Ranking minibinder variants against glycine cleavage system H protein

The target was the glycine cleavage system H protein from Nitrospirota.

Target sequence: MIPADLRYHKEHEWVRVNGKQATIGISHFAQDALGDIVFIDMPKSGTVVKAGQQIGEVESTKTTSTIYTPVSGTITQVNAGLKDHPEAVNSDPYGNGWMVVIDLSNDGEIDALMTPAQYEVFLAGQKH

Starting minibinder sequence: PRKVYNPEQQVERFIRILARLRLKMRATPESDHALRRNVLRQMRRVLRSWEEFLEEEERRARRQ

Co-folded model of the target and the binder:
């Protein structure tokens, strides 16, 4: 439920780092809380973003939620599969449910994100 | 996350989502059978959620 190779943001985005690139999605907790996702709107490749910036929106049968990037850089890939199969975020949030890939401009921002252990503790405080 | 209870807002959401899916289907060439099936699948997911919502509303009404 909380993969060991990721970093986590307080808004429940996960980050997988591969060299100078970061893949972004939302956690199992986030998709479970959102319910059945029916639309996902993400920006185009080439978009320059800063940590904390809104990069997209998710519409579920329960709510509309904003996706924020935890890290700064340039979006180099957007998961085109989510346009026709947004339910991949529900069924496979850490795999096929990935949302964007960012070419990092500030590697230090990764260190500010939660480790899996910190995120597990953080989630325990959210379940009240 | 906990939501503020407003059943009319939830019905409005279902209607908005279905209207958006209807527009997506109308914009799709009739020959694109895969996309048409995808839109129908998404509509079915919404209808299942709407049915579950109605069941919950019936339970709430019995508790009042």
């Amino acid at each position: 439920m909380i993969p060991a190779d990721l970093r986590y943001h307080k808004e429940h985005e996960w980050v997988r780092v591969n060299g100078k690139q970061a893949t972004i999605g939302i956690s199992h907790f986030a998709q479970d809380a959102l319910g059945d996702i029916v639309f996902i709107d993400m920006p185009k490749s080439g978009t320059v973003v800063k940590a904390g910036q809104q990069i997209g929106e998710v519409e579920s049968t329960k709510t509309t939620s904003t996706i924020y990037t935890p890290v700064s850089g340039t979006i180099t890939q957007v998961n085109a599969g989510l346009k026709d199969h947004p339910e991949a975020v529900n069924s496979d949030p850490y795999g096929n449910g990935w949302m964007v890939v960012i070419d990092l401009s500030n590697d230090g921002e990764i260190d500010a994100l939660m480790t899996p252990a910190q995120y597990e503790v953080f989630l325990a405080g959210q379940k009240h | 996350p906990r939501k503020v209870y407003n059943p009319e807002q939830q019905v409005e959401r279902f209607i908005r989502i279905l209207a958006r899916l209807r527009l997506k289907m109308r914009a799709t060439p009739e020959s694109d059978h895969a996309l048409r099936r995808n839109v129908l699948r998404q509509m079915r997911r919404v209808l299942r959620s709407w049915e579950e919502f109605l069941e919950e509303e019936e339970r709430r009404a019995r508790r009042q």

Nothing here was measured at the bench: all structures and all effects on binding were predicted by a model.

The first variant, I17L in the binder's first helix, ranked higher than the start and became the running best. Isoleucine had rested against target strand residues V38 and E59. Leucine kept E59 and reached F39, while binder L21 took up the contact with V38 and nearby hydrogen bonds rearranged. The two side chains are the same size but branch differently, so the gain probably reflected shape.

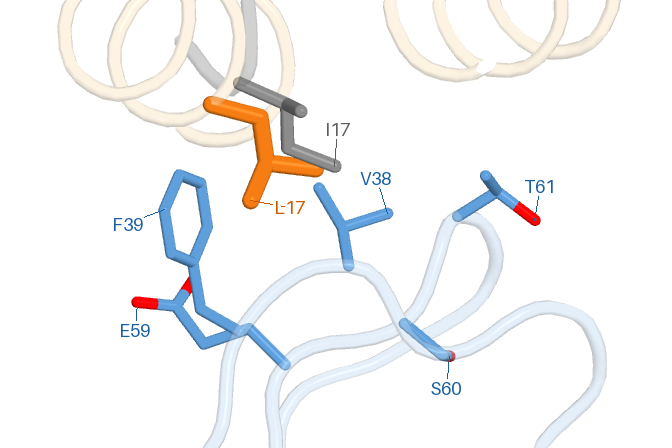
I17L beside target V38, F39, E59, S60 and T61, with the old side chain in gray, the new one in orange and target residues in blue. These views use one predicted model apiece and draw its polar contacts as dashes; the text follows the consensus of the predictions, so the two can differ.

F14Q, also in the first helix, was predicted to be deleterious and was dropped. Phenylalanine had only grazed target T61, whereas glutamine hydrogen bonded to its backbone. Binder R13, however, lost its own bonds to the backbone of target S60 and T61. The new polar contact may simply have displaced more useful ones.

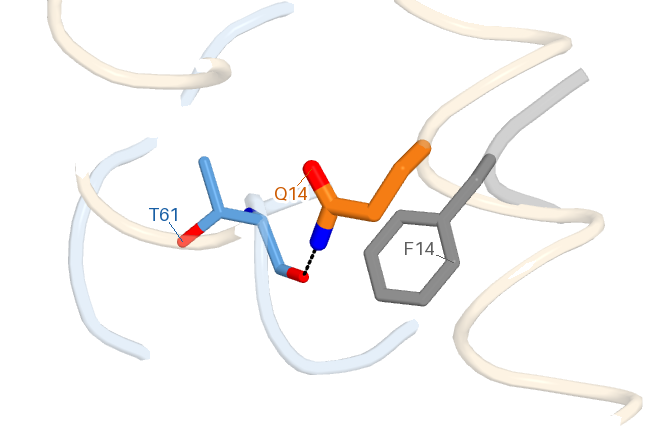
F14Q beside target T61.

Further along that helix, R20H ranked far lower than the running best. Arginine had lain against target F39 and formed salt bridges with D41 and E59. Histidine kept only the contact with F39. Being shorter and mostly uncharged, it probably could not serve these acidic residues, and R20 stayed.

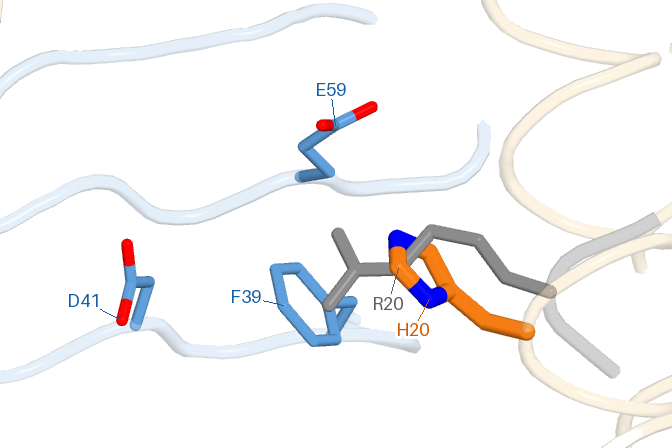
R20H with target F39, D41 and E59.

R13N, in the first helix, was predicted to be neutral and was not kept. Arginine had hydrogen bonded to the backbone of target S60, T61 and K62 and leaned on K62 and T63. Asparagine retained just the bonds to S60 and T61. A long, positive side chain therefore seemed dispensable here.

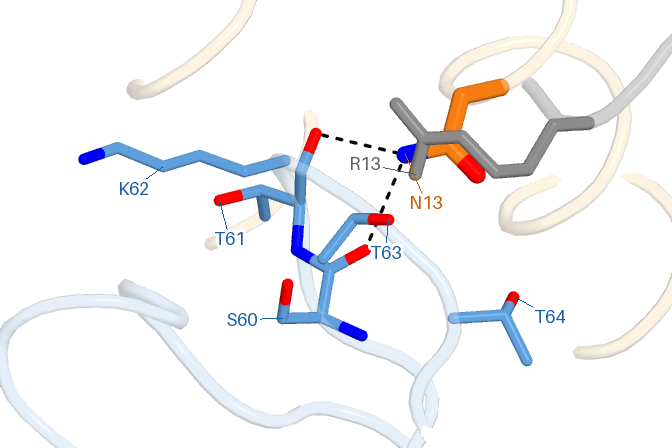
R13N beside the target stretch from S60 to T64.

Near the end of the binder's second helix, A61L was predicted to be beneficial and joined the running best. Neither alanine nor leucine made steady contact with the target. Contacts did appear at the binder's other end: P1 formed a backbone hydrogen bond with target T66 and met Y68, and binder R2 met target T63. Binder R20 meanwhile lost its salt bridge to target E59. The contacts did not explain how the edit brought these changes about.

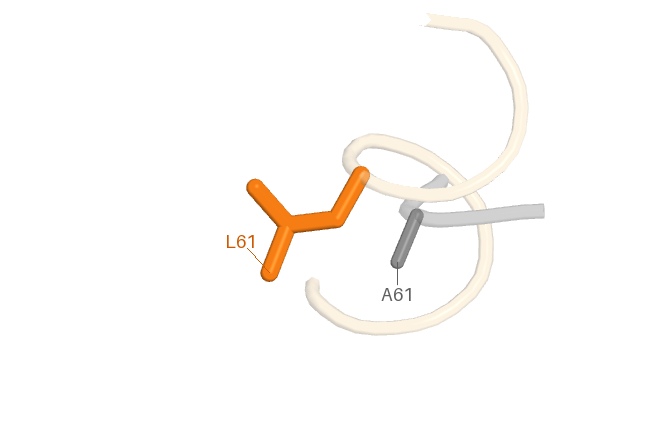
A61L, with no target residue close enough to be drawn.

V46K, in the second helix, was predicted to be very harmful and was discarded. Valine had only brushed target V38 and T61, yet with lysine the binder could not be placed reliably on the target. That left no new contacts to interpret, though a long, charged side chain may have been hard to accommodate where a small, nonpolar one had sat.

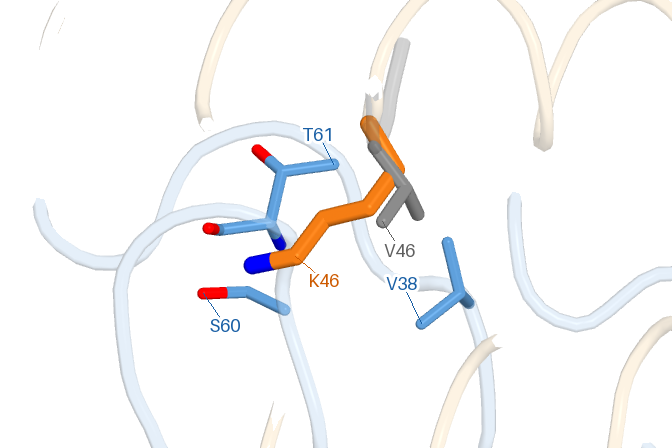
V46K laid onto the earlier design's pose, with target V38, S60 and T61.

The variant with L35F, earlier in the second helix, ranked lower, so leucine remained. Leucine had rested on target D84. Phenylalanine touched both D84 and H85, but binder K24 lost its hydrogen bond to the backbone of target K83. The larger ring may have gained its extra contact at the expense of the fit nearby.

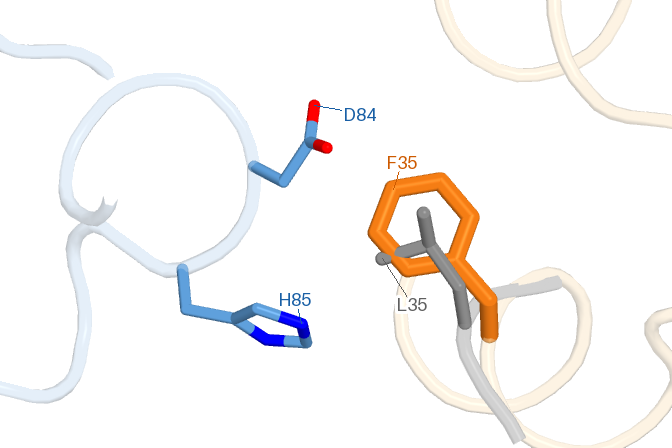
L35F beside target D84 and H85.

Back in the first helix, L17W ranked far lower and was set aside. Leucine had fitted against target F39 and E59, while the tryptophan variant had no dependable binding arrangement. Together with the preference for leucine over isoleucine, this suggested a site sensitive to shape, with too little room for a double ring.

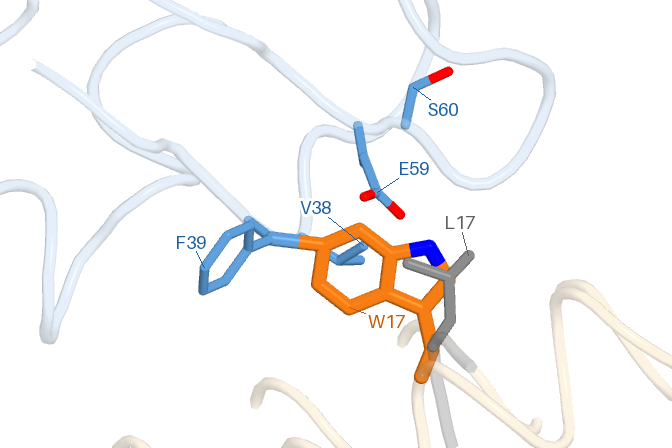
L17W with target V38, F39, E59 and S60.

R45L, in the second helix, was predicted to be helpful and was carried forward. Arginine had lain against target loop residue D36 and formed a salt bridge with it. Leucine kept the contact without the charge pairing. Elsewhere, binder N38 gained a hydrogen bond and close contact with target H85, and binder R41 gained a salt bridge with target E87. Removing the arginine may have let these neighbours settle more favorably.

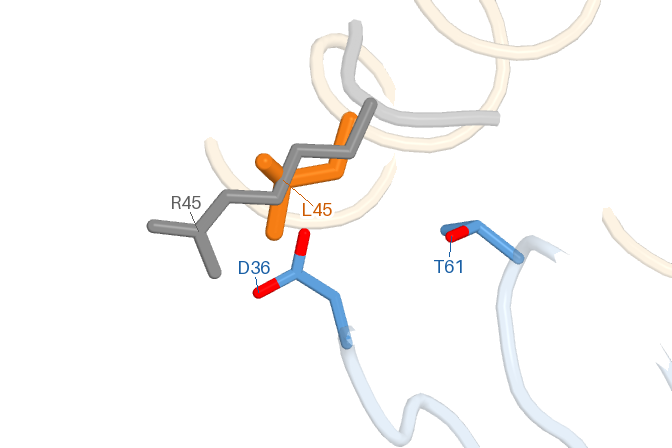
R45L beside target D36 and T61.

L21D, in the first helix, was predicted to be strongly deleterious and was rejected. Leucine had covered part of target F39, but aspartate made no lasting contact. Binder L17 also came away from F39, binder R20 lost its salt bridge with target D41, and binder P1 lost its bond to target T66. A negative charge probably suited neither the aromatic ring nor the acidic surface around it.

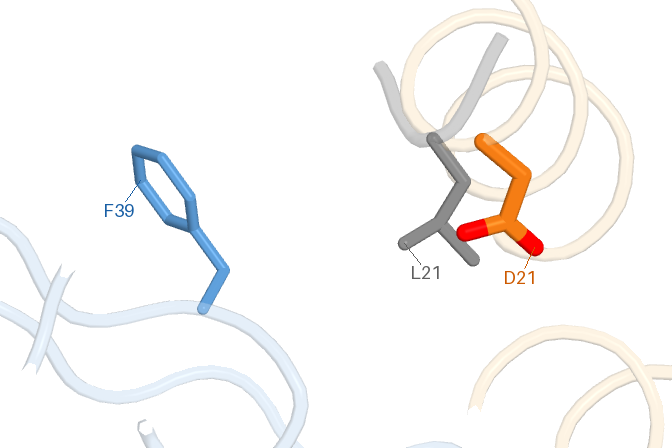
L21D beside target F39.

With L45W in the second helix, the design ranked lower than the running best, which kept its leucine. Tryptophan sat against target D36 just as leucine had, but binder N38 lost its hold on target H85. That contact had also been absent with arginine, so a large side chain at binder position 45 may have hindered the seating of this helix.

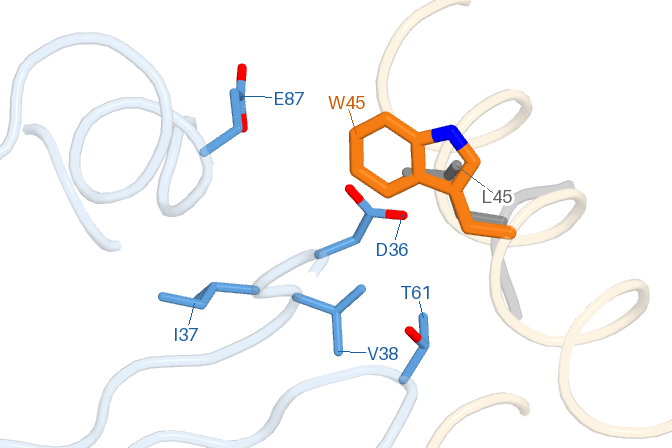
L45W with target D36, I37, V38, T61 and E87.

At the same position, L45G was predicted to be harmless, and leucine again stayed. Glycine gave up target D36 and only skimmed T61. Binder N38 lost target H85 here too, so that contact alone could not account for the rankings. Since glycine matched leucine while arginine and tryptophan trailed it, avoiding a large side chain seemed to matter more than anything leucine touched.

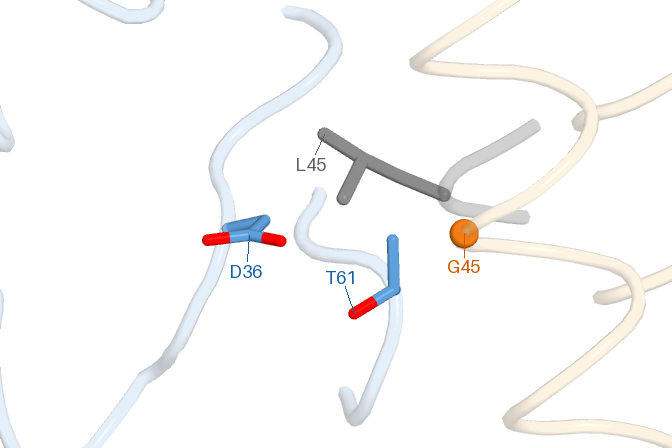
L45G beside target D36 and T61.

R13Y, in the first helix, ranked higher and became the running best. Like arginine, tyrosine lay against target K62 and T63 and hydrogen bonded to the backbone of S60, but it traded the backbone bonds at T61 and K62 for a bond at T63. Binder Y5 gained contact with target T63 and binder L17 with target T61, although Y5 lost a hydrogen bond to target T64 and binder R16 a salt bridge to target E59. A rigid ring with a hydroxyl plausibly fitted this loop better than flexible arginine or short asparagine.

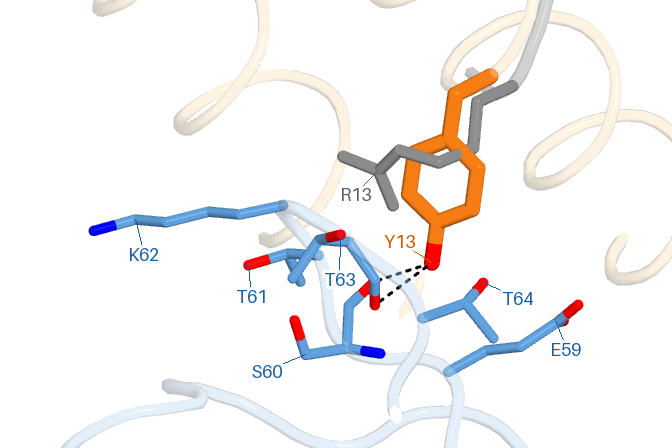
R13Y beside the target stretch from E59 to T64.

In the binder's opening loop, R2K was predicted to be neutral and was not adopted. Arginine had hydrogen bonded to the backbone of target A33 and touched A33, L34 and T63. Lysine kept L34 and T63 but let go of A33, which suggested that the A33 contacts contributed little.

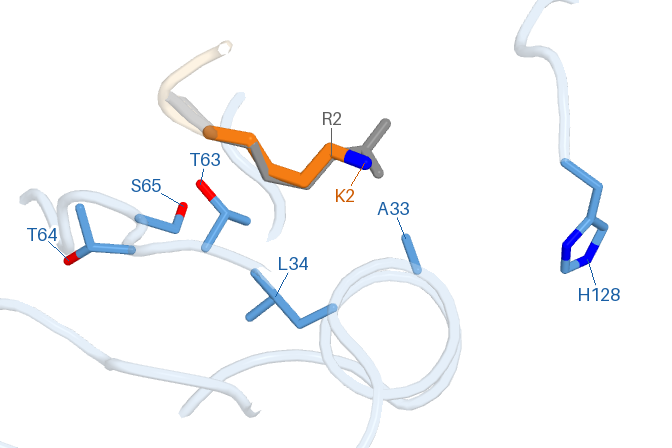
R2K with target A33, L34, T63, T64, S65 and H128.

R41K, in the second helix, ranked about level with the running best, which kept its arginine. That arginine had formed a salt bridge with target E87, whereas lysine found no steady partner. The bridge apparently added little, as often happens when water competes for charged groups.

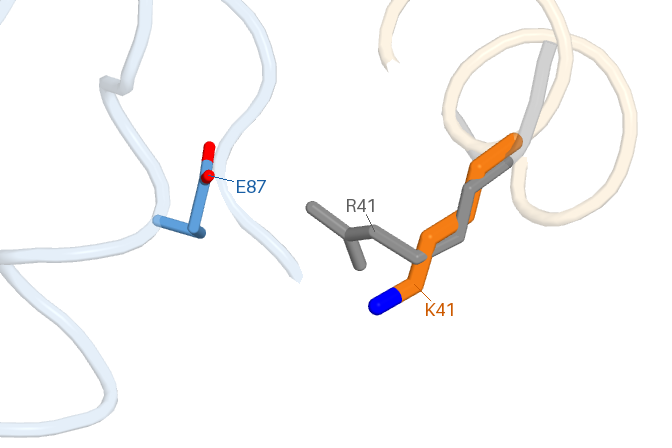
R41K beside target E87.

Y13W, in the first helix, was predicted to be harmful, and tyrosine was retained. Tryptophan spread beyond target K62 and T63 to touch E59 and T64. It kept the backbone bond to S60 but bonded to T61 in place of T63, and binder S49 no longer nestled against target T61, though it still hydrogen bonded to it. Tyrosine's size and hydroxyl placement may have counted for more than broader coverage.

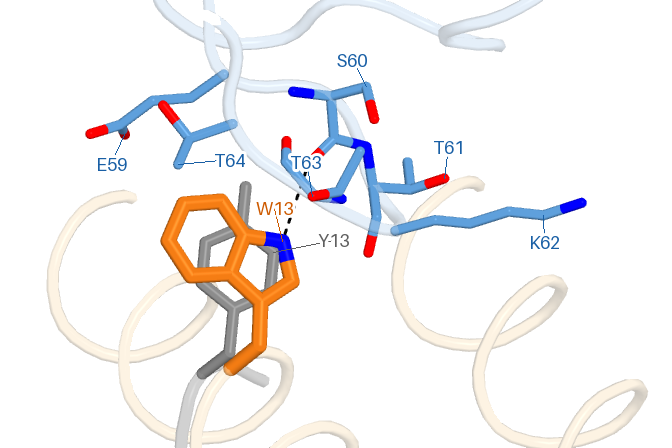
Y13W beside the target stretch from E59 to T64.

The best design overall was R13Y/I17L/R45L/A61L. It ranked far higher than the start, and its interface was predicted with confidence.

Its sequence: PRKVYNPEQQVEYFIRLLARLRLKMRATPESDHALRRNVLRQMRLVLRSWEEFLEEEERRLRRQ

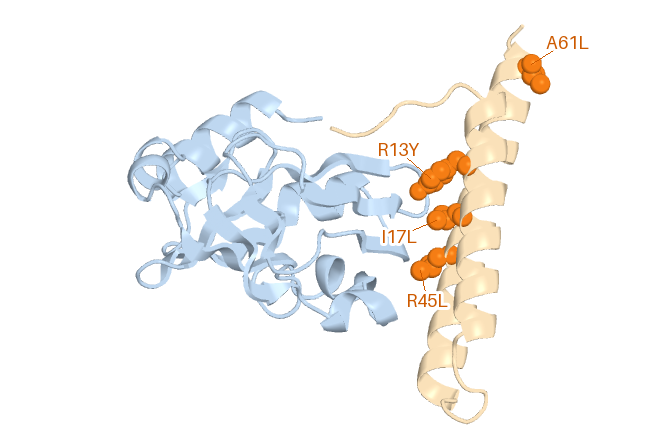
The whole final complex, with the target in pale blue, the binder in pale orange and the side chains of R13Y/I17L/R45L/A61L as orange spheres.

Against this target, the predictions favored a nonpolar patch around target F39, supplied by leucines at binder positions 17 and 21. Beside it they favored arginine at binder position 20, long enough to lie along F39 and pair with target D41 and E59. For the target stretch from S60 to T63, tyrosine was the best side chain tried at binder position 13, combining a ring with hydrogen bonds to the backbone. On the binder's second helix, the preference was for leucine over phenylalanine at 35, leucine or glycine at 45, and valine over lysine at 46. Leucine at binder position 61 helped for reasons that remained unclear, while positions 2 and 41 accepted either arginine or lysine.

The edits most to avoid, by these predictions, were a charge in place of binder L21 or V46, tryptophan at 17, and histidine in place of R20. Oversized side chains at binder positions 13, 35 and 45 were also disfavored, even when they touched more of the target.